# Reading a minibinder interface with UPF0146 protein ENG52_03800

The target, UPF0146 protein ENG52_03800 from Nitrososphaerota: MSGGEGRKTGRSTGLQNSTKPPKYFREIAECVSRRYASAGKIVEVGVGRSPYTILLLRELLPGAELTAVDVDEEAVEELRKMGLKAFVDDLTSPSLEIYEGADLIYSIRPPFELIPNIASLGARVGSDVLIAPLSEDAHLSDLSGWKMLRLGEAAVYILEKPYNLSYK

The starting 80-residue minibinder: GVEEFLRAILENVDIDKLREQYREYAELGEEEAYRKFMFYAQMVMFQIAAERGLDHLKFGPALRELIESIIEIFREELRR

Structure prediction before any mutation:
Amino acid sequence: MSGGEGRKTGRSTGLQNSTKPPKYFREIAECVSRRYASAGKIVEVGVGRSPYTILLLRELLPGAELTAVDVDEEAVEELRKMGLKAFVDDLTSPSLEIYEGADLIYSIRPPFELIPNIASLGARVGSDVLIAPLSEDAHLSDLSGWKMLRLGEAAVYILEKPYNLSYK
Amino acid sequence: GVEEFLRAILENVDIDKLREQYREYAELGEEEAYRKFMFYAQMVMFQIAAERGLDHLKFGPALRELIESIIEIFREELRR
């Protein structure tokens, strides 16, 4: 790779042979990079085995502190091997210090049962929240505070502070 | 237990808002209304649970059964 080759080759990983990230993850990264260009800290939760977006953000937002979170210890260890700041955490009982100062907490295809936990986490630390849902049946914009953004192939949903999690 | 969980949800949910939302979805047909309302109601009730430290993951199946009952009530209301 031309311009970035000295930096990327100095960090040889299993990703050097990877095909381009799937368009879906690229579109999310591009959206986040534009809307959060001035962010100091961004956290992805539920990263699992698909760090495509956070790795793209590392290139697109080199000044931002990027943190990856997952409940699976093995997944987190693999993320650390890729040079990511990564933590093991359970979103049903989160360690708030991981998320303090975040301008954005986002999750790609989270289990839908955990979306309320992620929203509550954002509210508690004063962060925006972005969800790219697993299914198009996840019409989060019918819920108070959520706004839809259309990205080429998919929609993502944003909770921007200040927001109210009450649906009454 | 489960009875206490469901009571806490029902005490904090706006049933009139749920009814309004179901009626909007019902214009799409019963099958689609069921799918959309099941997601909507679960999200509302999960949020209530999350804000109050209740274990919606443990009691998720019971919550779905509650929502099924609510749907039947709303369907009967529409037949009048």

The target site is a hydrophobic patch formed by Phe112, Ile115, Pro116, Leu140 and Leu143, extending toward Ala119, Leu165 and Tyr167. Its polar border includes Glu113, Asn117, Asp137, His139 and Asp142. The binder meets it mainly through helix 3. Below, residues numbered 80 or lower are the binder's, and all others are the target's.

All structures here are computed, and each mutant's effect is inferred from its predicted interface, not measured.

## 1. Y40I+L57K

How does Y40I+L57K compare with the starting design? It brings a large predicted loss. Tyr40, in helix 3, normally rests against target Asp142 and Leu143, and loop residue Leu57 against Glu113. Lysine might seem to suit that glutamate, but the mutant cannot be placed reliably. Losing the broad tyrosine ring may outweigh any attraction.

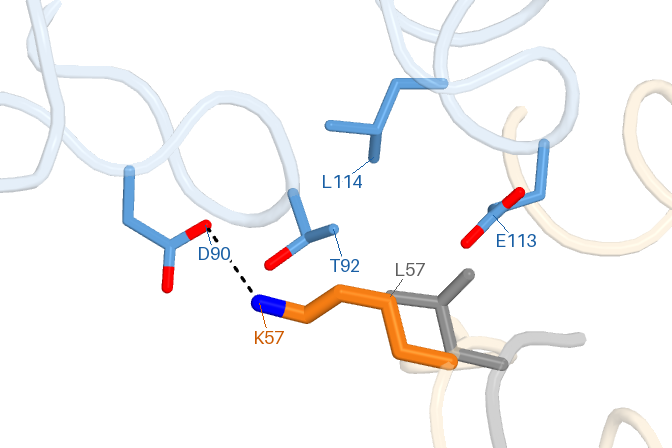
Binder edit L57K is shown with the old side chain gray, the new one orange, and target Asp90, Thr92, Glu113 and Leu114 blue. The close-ups each come from a single predicted structure, whose polar contacts are dashed; only those that persist from model to model count as bonds in the text.

## 2. F39K+M43Y

What does F39K+M43Y do in helix 3? The result is a predicted loss. Phe39 lies against target Phe112, Ala138, His139 and Leu140; lysine keeps only Phe112 and adds a salt bridge to Asp137. Tyr43 retains methionine's contacts, reaches Phe112 and hydrogen-bonds to Trp146, while binder Lys36 loses its hydrogen bond to His139. The new polar links apparently cannot repay what is surrendered.

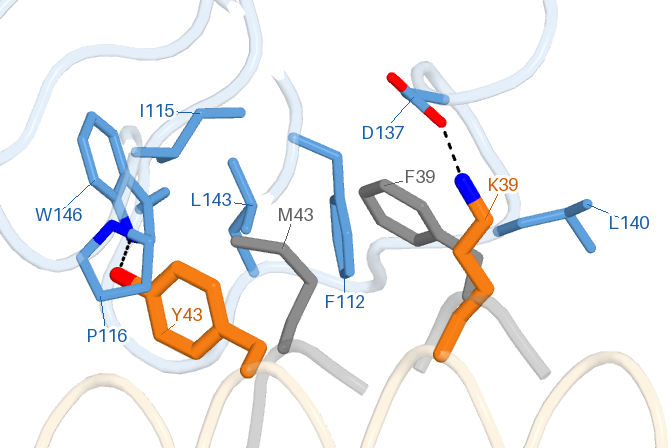
M43Y+F39K appears with target Phe112, Asp137, Leu140 and Trp146.

## 3. Q42F+M43E

How does Q42F+M43E fare? This mutant suffers a large predicted loss. In helix 3, Gln42 touches target Phe112, and Met43 nestles against Ile115, Pro116 and Leu143. No dependable pose emerges after the edits. A likely cause is the cost of stripping water from glutamate to bury it among nonpolar groups.

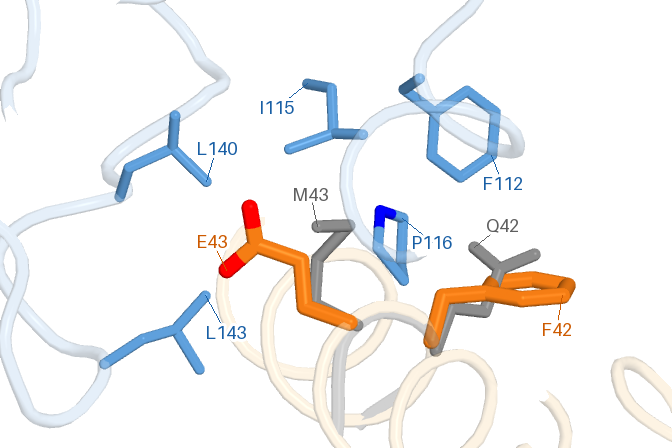
Q42F+M43E is overlaid on the earlier pose beside target Phe112, Ile115, Pro116 and Leu143.

## 4. R35E+K36Y

What follows from R35E+K36Y? A large predicted loss follows, with the binder's placement uncertain. Beforehand, helix 3 residue Arg35 grazes target Asp137, and Lys36 hydrogen-bonds to His139. Glutamate could repel the aspartate, and the stiffer tyrosine may not reproduce lysine's bond.

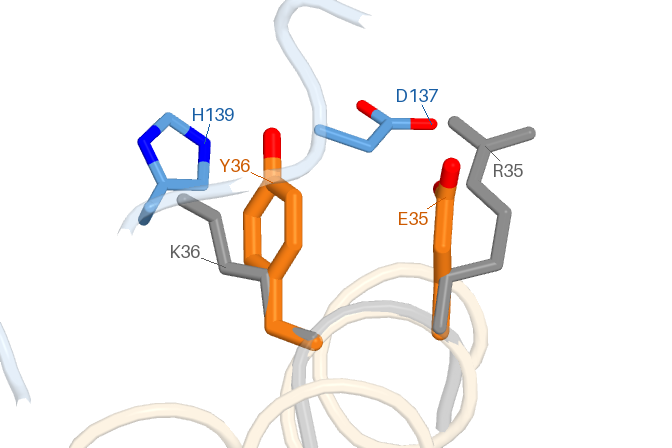
R35E+K36Y is superimposed on the earlier pose with target Asp137 and His139.

## 5. M43R+Q47R+H56Y

Where does M43R+Q47R+H56Y lead? It ends in a large predicted loss. Besides replacing Met43, it removes helix 3's Gln47, which hydrogen-bonds to the target's Pro116 backbone, and loop residue His56, which bonds to Asn117 and the Glu113 backbone. The mutant has no trustworthy pose, plausibly because charged arginines now face hydrophobic surface.

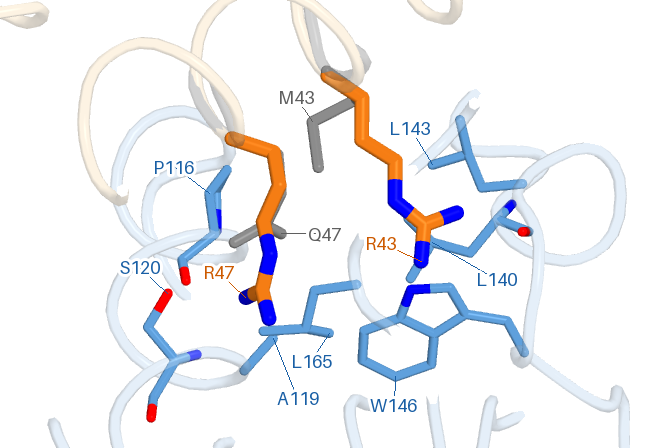
M43R+Q47R is laid onto the earlier pose near target Pro116, Leu143, Trp146 and Leu165.

## 6. F39L+F46M

What is the effect of F39L+F46M? The predicted loss is large. The binder shifts: Leu39 leaves target Ala138 and His139 for Ile115, Pro116 and Leu143, while Met43 slips off Ile115. Farther along helix 3, Met46 keeps Pro116 but lacks phenylalanine's contacts with Phe112 and Glu113. Both replacements are hydrophobic, so shape seems to matter too.

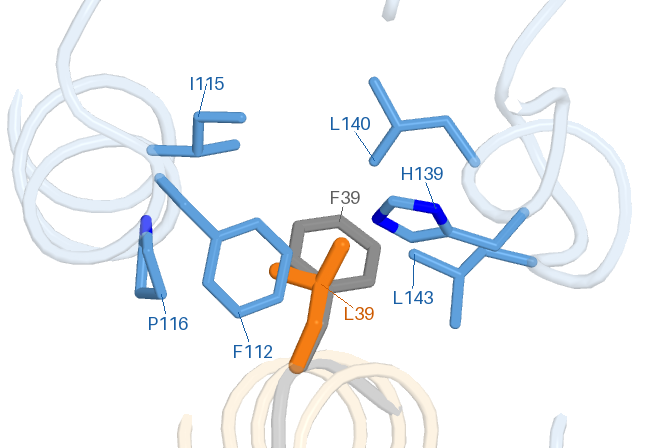
F39L is shown with target Phe112, Ile115, His139 and Leu143, the old binder laid onto the new pose.

## 7. E11M+D14Y+Y25L

How does the design respond to E11M+D14Y+Y25L? It takes a large predicted loss. Glu11 in helix 1 has no lasting target contact, loop residue Asp14 touches target Lys168, and Tyr25 in helix 2 hydrogen-bonds to Asp142. With the mutant's placement unresolved, the missing hydroxyl and the missing negative charge beside Lys168 are both possible causes.

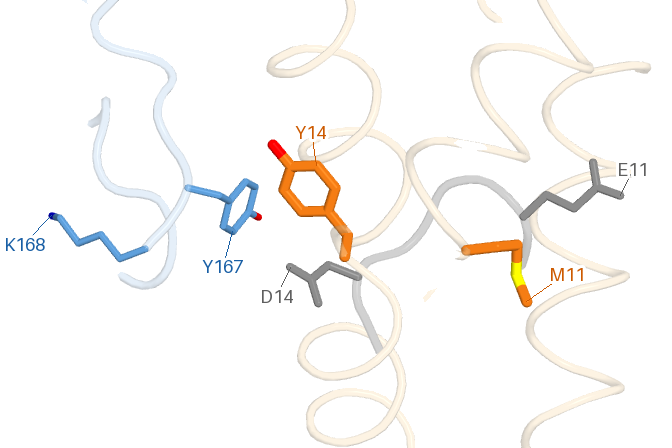
D14Y+E11M appears with target Tyr167 and Lys168.

## 8. I15L+F46R+Q47F

What comes of I15L+F46R+Q47F? It yields a predicted gain, and all three edits carry forward into the running best. Phe47 gives up glutamine's hydrogen bond but keeps target Pro116 and Leu165 and adds Ala119, Leu143 and Tyr167. Arg46 stays against Glu113 and Pro116 while leaving Phe112; position 15, in helix 2, remains off the interface. Binder Met43 picks up Leu140, and His56 loses its backbone bond to Glu113. A ring covering nonpolar surface is the likeliest explanation, though no edit is tested alone.

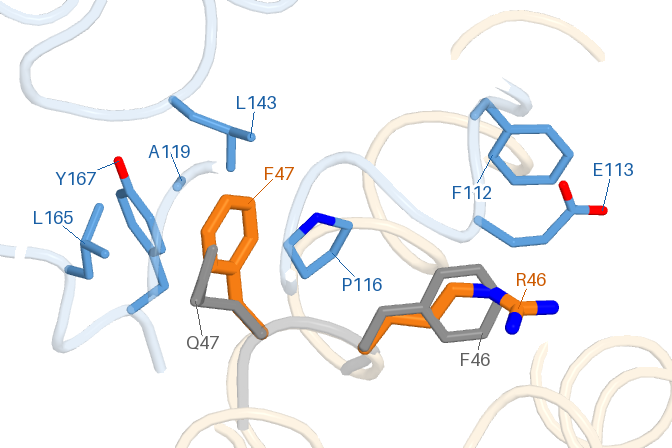
Q47F+F46R is drawn with target Glu113, Pro116, Ala119, Leu143, Leu165 and Tyr167.

## 9. E11D+M43E+F47E

How does E11D+M43E+F47E compare with the running best? It shows a large predicted loss and no credible pose. Glu11 has no steady partner, but Met43 and Phe47 together span the target patch from Phe112 to Tyr167. Carboxylates probably suit that surface poorly, consistent with the earlier M43E mutant.

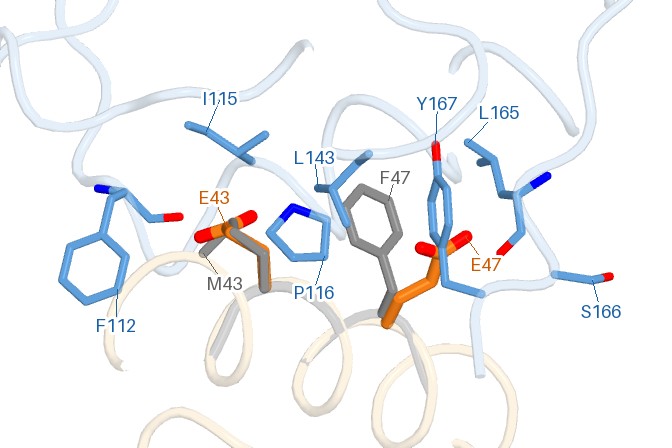
M43E+F47E is overlaid on the earlier pose with target Phe112, Pro116, Leu143 and Tyr167.

## 10. Y40L+V44I

What happens with Y40L+V44I? These helix 3 edits produce a predicted loss. Leu40 keeps tyrosine's partners, target Asp142 and Leu143, while position 44 trades Lys168 for Leu143 and Tyr167. Elsewhere, binder Met43 loses Leu140 and Leu57 loses Leu114, suggesting that local changes in shape disturb the wider fit.

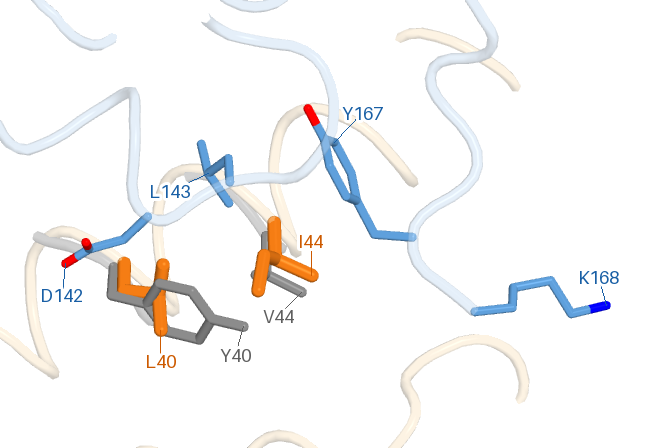
Y40L+V44I appears beside target Asp142, Leu143, Tyr167 and Lys168.

## 11. D14N+F47Q

How does D14N+F47Q turn out? The outcome is a large predicted loss. Asn14 removes a negative charge beside target Lys168, and Gln47 returns a polar amide to the ring's place against Ala119, Leu165 and Tyr167. The mutant cannot be positioned with confidence, which fits an important role for Phe47, although D14N may contribute.

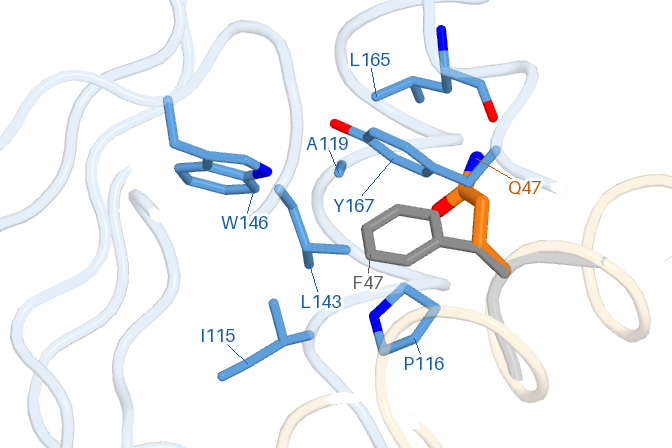
F47Q is laid onto the earlier pose among target Pro116, Ala119, Leu165 and Tyr167.

## 12. Y25I+R35Y

What does Y25I+R35Y bring? A large predicted loss results. In the running best, Tyr25 hydrogen-bonds to target Asp142 and Arg35 forms a salt bridge with Asp137. Neither replacement holds a target contact, and binder Met43 loses Leu140. The acidic border appears to favor partners that can reach it and donate hydrogen bonds.

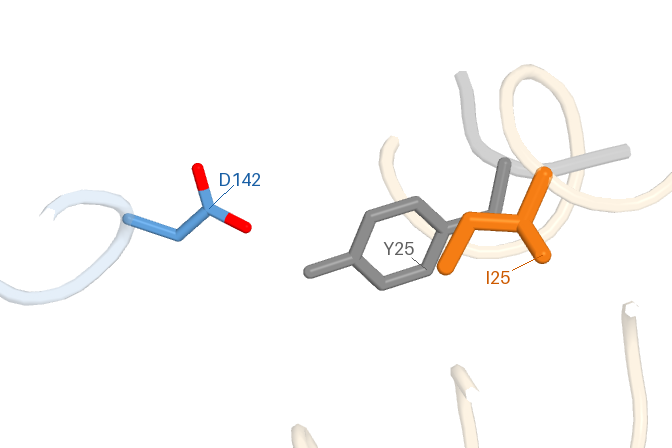
Y25I is shown with target Asp142.

## 13. F47H+E51K+L57K

Does F47H+E51K+L57K help or hurt? It causes a large predicted loss and leaves the pose in doubt. Before the edits, Glu51 in helix 3 only brushes target Ser120, while Leu57 rests on Thr92, Glu113 and Leu114. Histidine may be too polar for Phe47's nonpolar surroundings, but the lysines could share the blame.

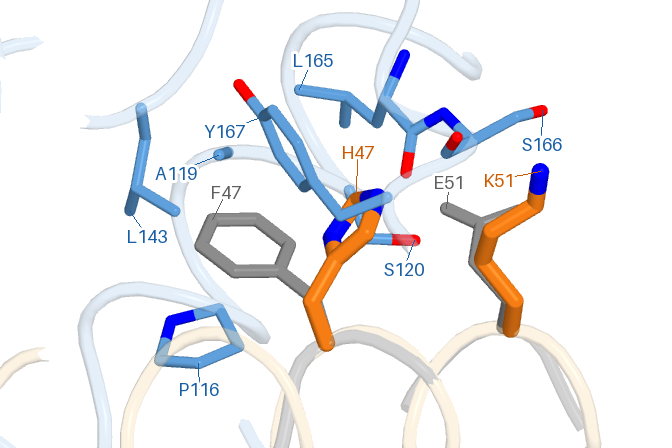
F47H+E51K is superimposed on the earlier pose near target Pro116, Ser120, Leu165 and Tyr167.

## 14. R35K+R46V

What does R35K+R46V change? It registers a large predicted loss. Lys35 keeps the positive charge but not the salt bridge to target Asp137. Val46 lacks arginine's contacts with Glu113 and Pro116, and binder Leu57 loses Leu114. Side-chain reach may matter at both edited positions.

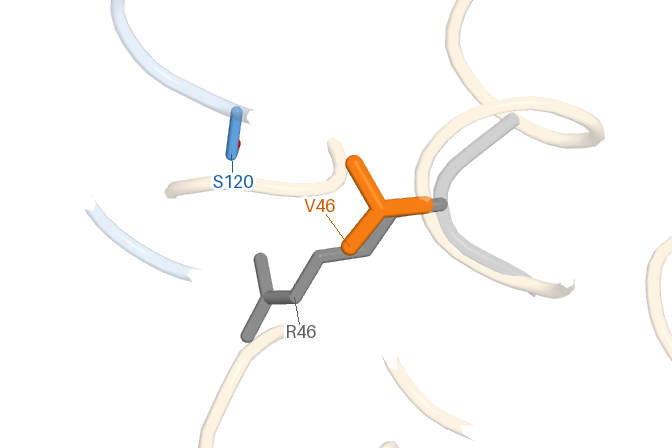
R46V appears with target Ser120, the old binder laid onto the new pose.

## 15. A50V+F59Y

How does A50V+F59Y fare? It delivers a large predicted gain, and both edits join the running best. Val50, in helix 3, touches target Pro116 just as alanine does. Position 59, in helix 4, has no steady target contact either way, and binder Leu57 loses Leu114. Valine might fit more snugly, but the contacts do not explain this gain.

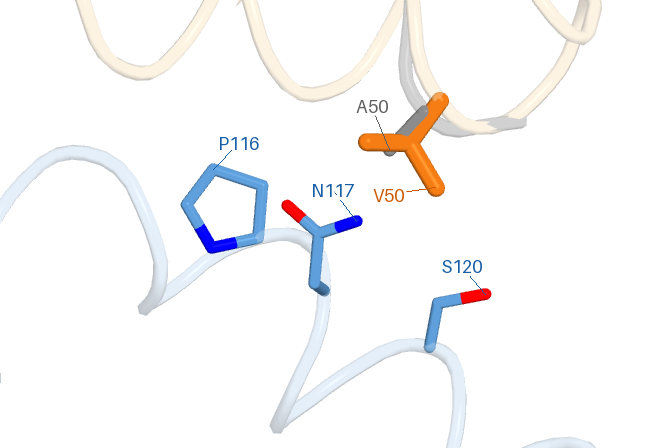
A50V is drawn with target Pro116, Asn117 and Ser120.

## What this target wants

The overall best carries I15L+F46R+Q47F+A50V+F59Y, a large predicted gain over the start, with a confidently modelled interface.

Its sequence: GVEEFLRAILENVDLDKLREQYREYAELGEEEAYRKFMFYAQMVMRFIAVERGLDHLKYGPALRELIESIIEIFREELRR

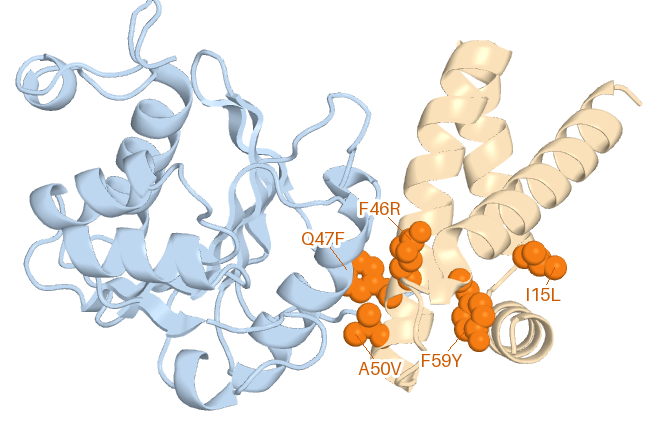
The whole final complex shows the target in pale blue and the binder in pale orange, with side chains that differ from the start as orange spheres.

The predictions favor a hydrophobic face on binder helix 3: aromatic Phe39 against target Phe112 and Leu140, flexible Met43 in the middle of the patch, aromatic Phe47 toward Leu165 and Tyr167, and compact Val50 on Pro116. Tyr40 and Val44 are preferred as a pair over leucine and isoleucine.

Around that face, they favor polar side chains with enough reach: binder Arg35 to target Asp137, Tyr25 to Asp142, Lys36 to His139 and His56 to Asn117. Position 46 accommodates phenylalanine or arginine beside Glu113 and Pro116.

They disfavor charge at binder positions 39, 43 and 47, polar replacements for Phe47, lysine at 57, and shorter side chains facing the acidic border. Because every mutant combines edits, each single-position preference remains an inference.